Mutating a minibinder against a MafI family immunity protein

The target is a MafI family immunity protein from Candidatus Saccharibacteria, or possibly one domain of it. Its site is mostly helical, a hydrophobic patch bordered by acidic side chains.

Target sequence: MSLTKAIQDYIDKSPYLTNIDVELATMFNDVGEWAVALEHICTILAANGCVLSSQEMAELESLIDKTKKIEYEDFDDAFLNAVKEVSNIHSSRTSV

The 88-residue binder meets this site with two helices, and starts as: MDLKEELEKLKKEIREKYKEFIEALRRALKNVKNPEERQELIQQFLKFLKENLKPLVEELAELREELKEDEEEEEEDEEELEEEELED

Predicted structure:
């Protein structure tokens, strides 16, 4: 399955993204800017304090890992901090 | 002449511009604690971000279309169709 299709599927299934978030992430993903799309998703999830399920977090991590294998140099400190914030929110608030 | 080089430069510019706007958003949110006000500010920033990136993304789409046209002129036979439909 292509990376673009996998990322778009995650965008479309997310219950946390507003219409403008979906538009932006899709805009980046459509032109092959996978790292930017994922960074946007993480940034919004963290800014809104969204608590991901274990499956949602695992899927997000899988997409990030796949993208890193292709675009490693696009993962800067700001992006990694956004991922860390999402992970921390998930870990601190997931009781089940 | 190298369309692939132009494409990569444009991708880098889009990423850099995105980072500038997100940094500005983070700075603006620093002083806003009310959840409803934060959401409105986020929405306003994202609309502004979209308007600023739209010309660059449109240019990127044009470059990708040009690259596709070059490949069609150098059309190789059935191997491309098989790879496009099935990977494994």
């Amino acid at each position: 399955m292509s990376l673009t299709k996998a990322i778009q599927d995650y965008i479309d299934k997310s219950p946390y993204l507003t219409n403008i978030d979906v538009e932006l992430a899709t805009m980046f993903n459509d032109v092959g800017e996978w790292a930017v799309a994922l960074e946007h998703i993480c940034t919004i999830l963290a800014a809104n304090g969204c608590v991901l399920s274990s499956q949602e977090m695992a899927e997000l991590e899988s997409l990030i890992d796949k993208t890193k294998k292709i675009e490693y140099e696009d993962f800067d400190d700001a992006f990694l901090n956004a991922v860390k914030e999402v992970s921390n929110i998930h870990s601190s608030r997931t009781s089940v | 002449m190298d369309l692939k080089e132009e494409l990569e430069k444009l991708k880098k510019e889009i990423r850099e511009k995105y980072k500038e706007f997100i940094e500005a958003l983070r700075r603006a949110l620093k002083n806003v604690k009310n959840p409803e006000e934060r959401q409105e500010l986020i929405q306003q920033f994202l609309k502004f971000l979209k308007e600023n990136l739209k010309p660059l993304v449109e240019e990127l789409a044009e470059l990708r279309e040009e690259l596709k046209e070059d490949e069609e002129e150098e059309e190789e036979d059935e191997e491309e169709l098989e790879e496009e439909e099935l990977e494994d």

All structures and outcomes here are computed from modelled interfaces rather than measured.

The first variant is K50L, in the binder's second helix, where the lysine pairs with target E23 and lies against L24. K50L is predicted to be favorable for binding, and is kept. The leucine touches target I20, E23, L24 and M27, and binder K54 also reaches M27. Covering this largely nonpolar surface is probably worth more than the salt bridge.

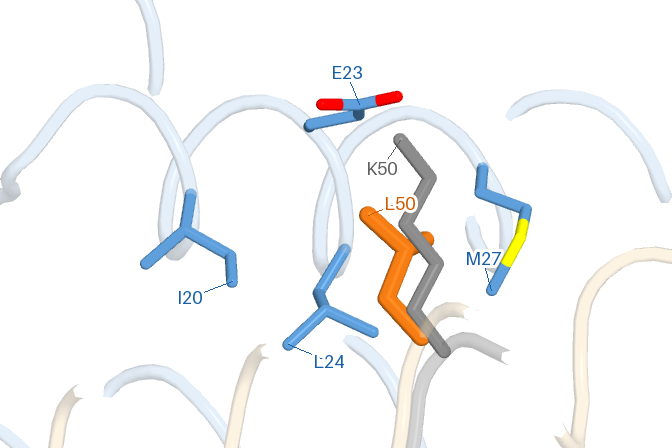
K50L with target I20, E23, L24 and M27, the old side chain gray, the new one orange and the target blue. The close-ups each come from a single predicted structure, whose polar contacts are dashed; the text follows the consensus of the predictions, so the two can differ.

Y18S+L50K restores that lysine and replaces a first-helix tyrosine that contacts target F28, V36, E39 and H40, hydrogen bonding to both the backbone and side chain of H40. As a result, much predicted affinity is lost. The binder can no longer be placed reliably, so new contacts are unknown. Removing packing from both helices is a plausible cause.

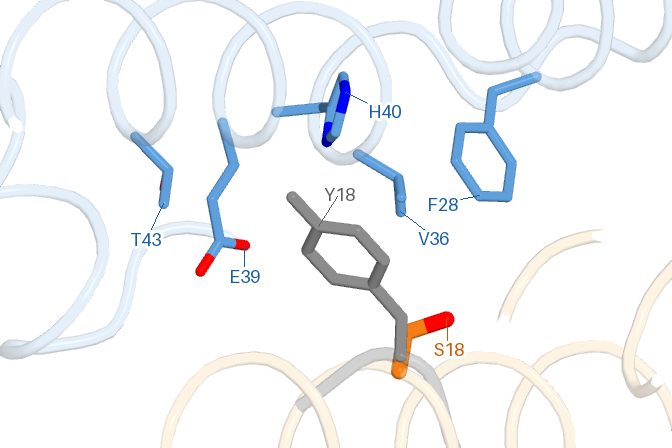
Y18S, overlaid on the earlier pose, with target F28, V36, E39, H40 and T43.

K11E reverses the charge of a first-helix lysine resting against target E33. In this model, it appears to leave the binder worse at binding. The glutamate sits near E33, suggesting repulsion. Binder R64 gains a salt bridge to E33, but binder K19 loses one to target E39.

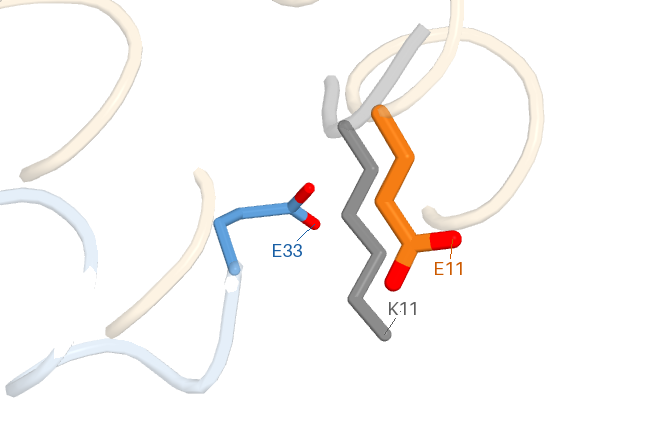
K11E with target E33.

Y18L+K19H changes the tyrosine on target H40 and its neighbour, which forms salt bridges with target E39 and D76. Predicted binding comes out far weaker than for the best design so far. The leucine touches only E39, while the histidine hydrogen bonds to both acids and touches target A78. Lost ring packing, H40 bonds and charge pairing may all contribute.

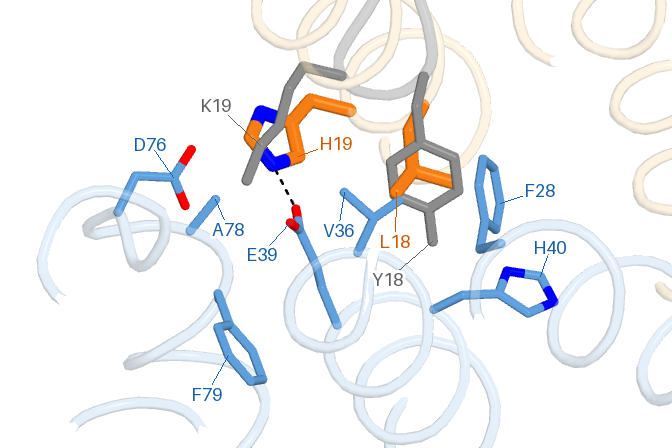
Y18L+K19H with target F28, V36, E39, H40, D76, A78 and F79.

Y18E changes that same tyrosine alone. It is predicted to be strongly unfavorable for binding. The glutamate still meets target F28 and V36, but gives up the H40 bonds and brings negative charge close to target E39, probably a double penalty.

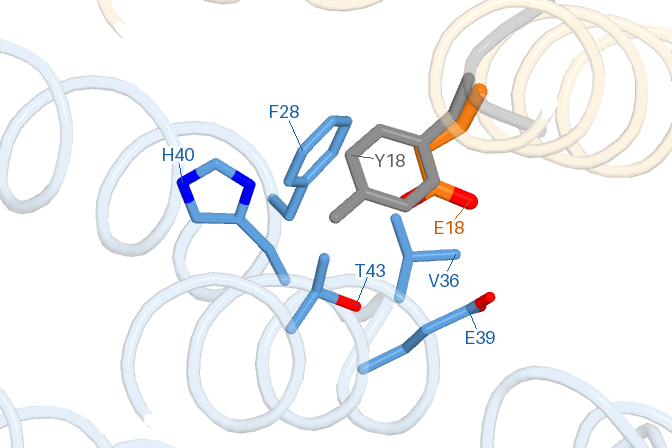
Y18E with target F28, V36, E39, H40 and T43.

L46M alters a second-helix leucine nestled against target I20, L24, H40 and I44. Predicted affinity is essentially neither gained nor lost, so leucine stays. Methionine touches the same residues, as one might expect of a similar hydrophobe, though binder Q43 loses its hydrogen bond to target T18.

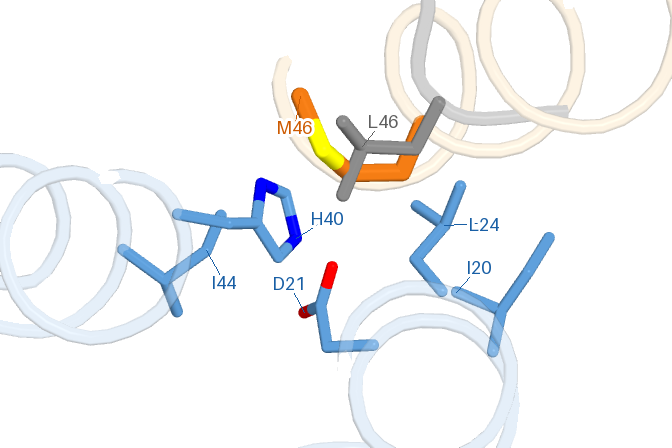
L46M with target I20, D21, L24, H40 and I44.

L46S puts a small polar residue into the same spot. In this model, it appears to leave the binder better at binding, and it joins K50L. The serine trades the leucine's packing for a hydrogen bond to target D21. Binder I42 now touches target A47 and binder K54 pairs with target E23, although the Q43 bond again goes. The smaller side chain may let the helix settle differently.

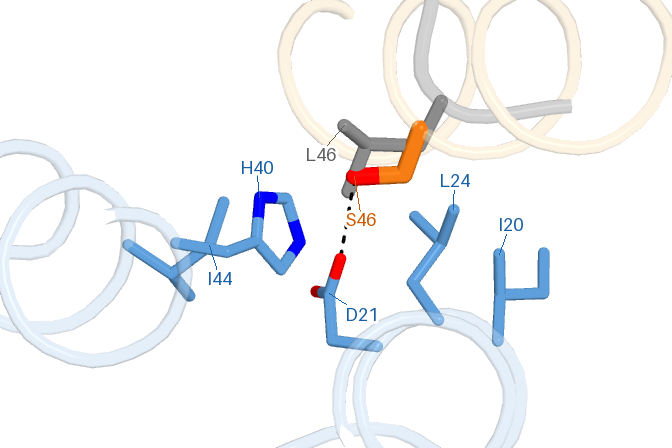
L46S with target I20, D21, L24, H40 and I44.

E87L lies at the far end of the second helix, where the glutamate has no lasting target contact. Predicted binding comes out about equal to the best design so far, and the mutation is dropped. Leucine finds no partner either, which likely explains the indifference.

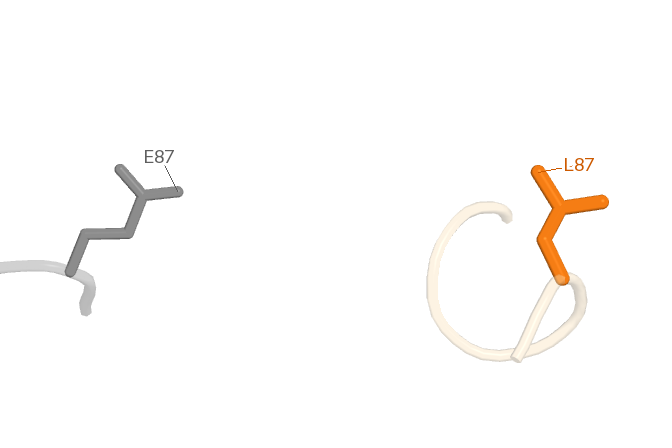
E87L, with the old binder overlaid on the new pose and no target residue near enough to draw.

R15K+L49I+D88N changes a first-helix arginine paired with target E33 and D74, a second-helix leucine on target L24, and the terminal residue, which has no stable partner. The combination is predicted to be favorable for binding, and all three are kept. The lysine retains both salt bridges and adds contact with target V36, the isoleucine stays on L24, and the asparagine remains free. These small differences do not show which mutation is responsible.

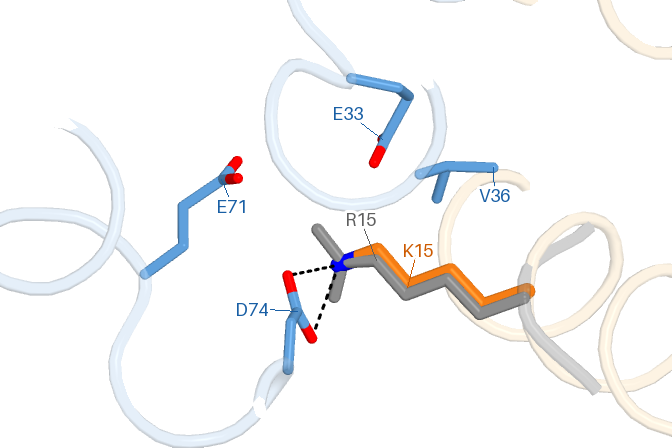
R15K with target E33, V36, E71 and D74.

Q39Y replaces a second-helix glutamine that only grazes target N48. Predicted affinity is about unchanged, and glutamine stays. The tyrosine rests against target T18, a loop contact that may be too peripheral to matter.

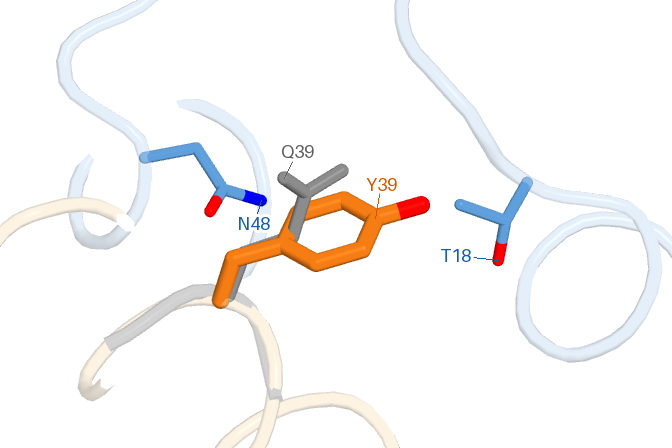
Q39Y with target T18 and N48.

Y18R puts a positive charge where the tyrosine lies among target F28, V36, E39 and H40. In this model, the binder appears worse at binding. Arginine pairs with E39 and hydrogen bonds to target H40 and T43, but misses V36 and the H40 backbone. Binder K19 loses E39 and binder K15 loses its bridge to target E33, so the new salt bridges, here and elsewhere, may largely replace old ones.

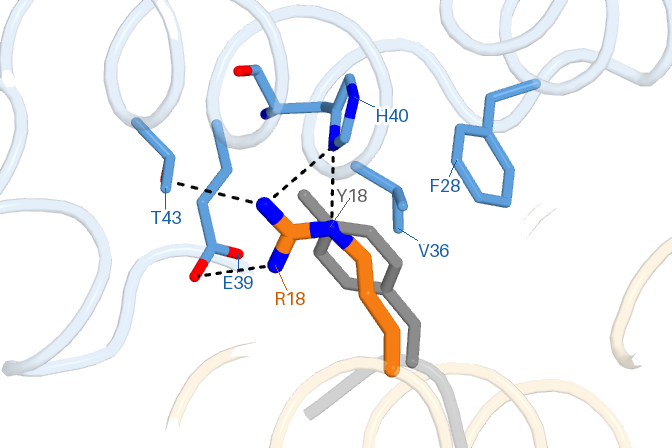
Y18R with target F28, V36, E39, H40 and T43.

I42T+K54R changes two second-helix residues, an isoleucine on target A47 and a lysine that pairs with target E23 and lies along M27. Predicted binding comes out stronger than for the best design so far, and both are carried forward. The threonine contacts target I44, the arginine keeps the lysine's partners, and binder S46 gains a hydrogen bond to target H40. The helix may fit more snugly, though neither mutation can be credited alone.

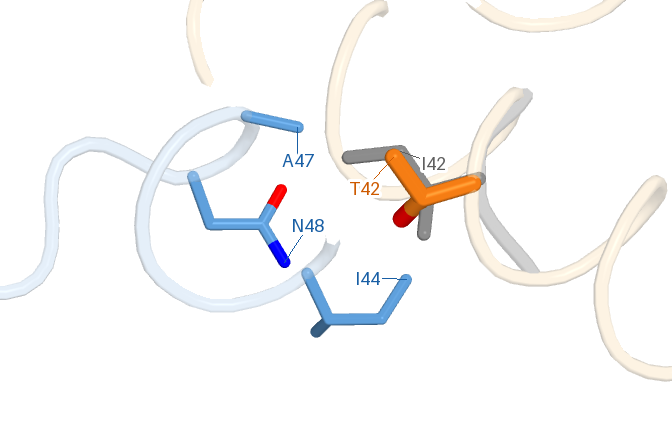
I42T with target I44, A47 and N48.

Y18W enlarges the aromatic residue that hydrogen bonds to target H40. It is predicted to be strongly unfavorable for binding. Tryptophan still touches target F28, V36, E39 and H40, but makes neither hydrogen bond. Packing alone seems insufficient, which fits the milder loss with arginine, where one bond to H40 survives.

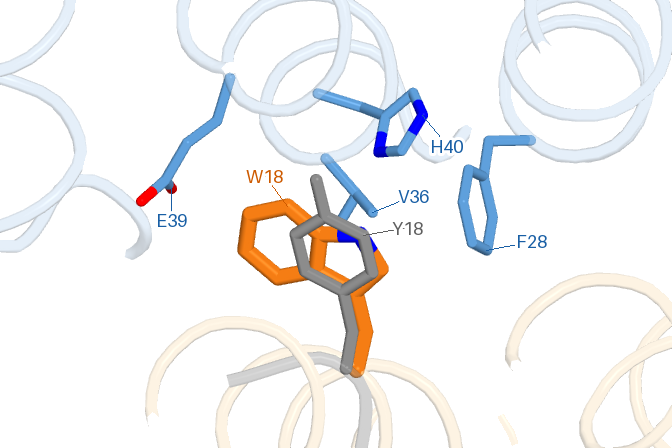
Y18W with target F28, V36, E39 and H40.

K19Y+R54N replaces the lysine paired with target E39 and D76 and the arginine paired with target E23. As a result, a great deal of predicted affinity is lost. The tyrosine hydrogen bonds to E39 and touches target F79, while the asparagine keeps only target M27. Losing salt bridges on both helices is the likely cause, with each mutation's share unknown.

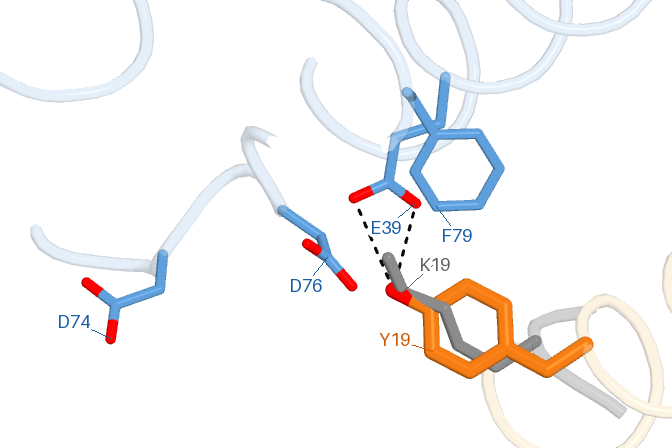
K19Y with target E39, D74, D76 and F79.

R26F changes a first-helix arginine that just brushes target A78. In this model, it appears to leave the binder worse at binding. The ring lies against target T43 and A47, but binder T42 loses target I44, binder S46 its bond to target H40, and binder R64 its bond to the backbone of target D30. The bulky ring may nudge the second helix out of place.

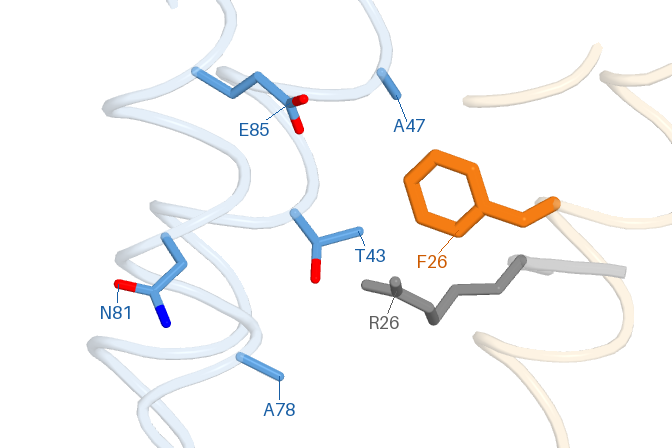
R26F with target T43, A47, A78, N81 and E85.

K19N+R26F+E74Q repeats that mutation, and also replaces the lysine bridging target E39 and D76 and a second-helix glutamate with no persistent contact. Predicted binding comes out weaker than for the best design so far. The asparagine scarcely reaches those acids, the phenylalanine again meets target T43 and A47, and the glutamine stays free. Binder K15 swaps target D74 for E39. Since R26F is unfavorable alone, any added cost of the lost salt bridges is uncertain.

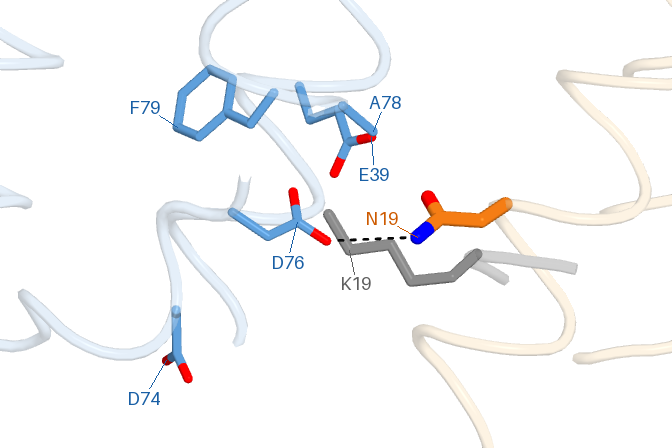
K19N with target E39, D74, D76, A78 and F79.

The best design overall carries R15K+I42T+L46S+L49I+K50L+K54R+D88N. It is predicted to bind far better than the start, with a confidently modelled interface.

Final sequence: MDLKEELEKLKKEIKEKYKEFIEALRRALKNVKNPEERQELTQQFSKFILENLRPLVEELAELREELKEDEEEEEEDEEELEEEELEN

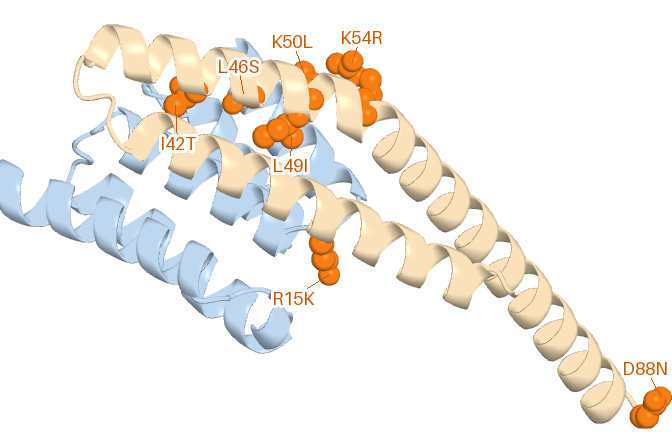
The final complex, target pale blue and binder pale orange, with side chains that differ from the start as orange spheres.

On the binder's first helix, the predictions favor tyrosine at 18, which covers target F28 and V36 while hydrogen bonding to H40. Around it they favor positive side chains at 11, 15 and 19, facing target E33, E39, D74 and D76.

On the second helix, they favor leucine at 50, within a hydrophobic stripe of binder positions 49, 53, 57 and 60 that covers target L24, M27, F28 and V31. They also favor a small hydrogen-bonding serine at 46, near target D21 and H40, and, as a pair, threonine at 42 on target I44 and arginine at 54 on target E23.

The predictions argue against acids at binder positions 11 and 18, any of the tested substitutes for the tyrosine, removing the charges at 19 and 54 together, and phenylalanine at 26, where new packing comes at the expense of existing contacts.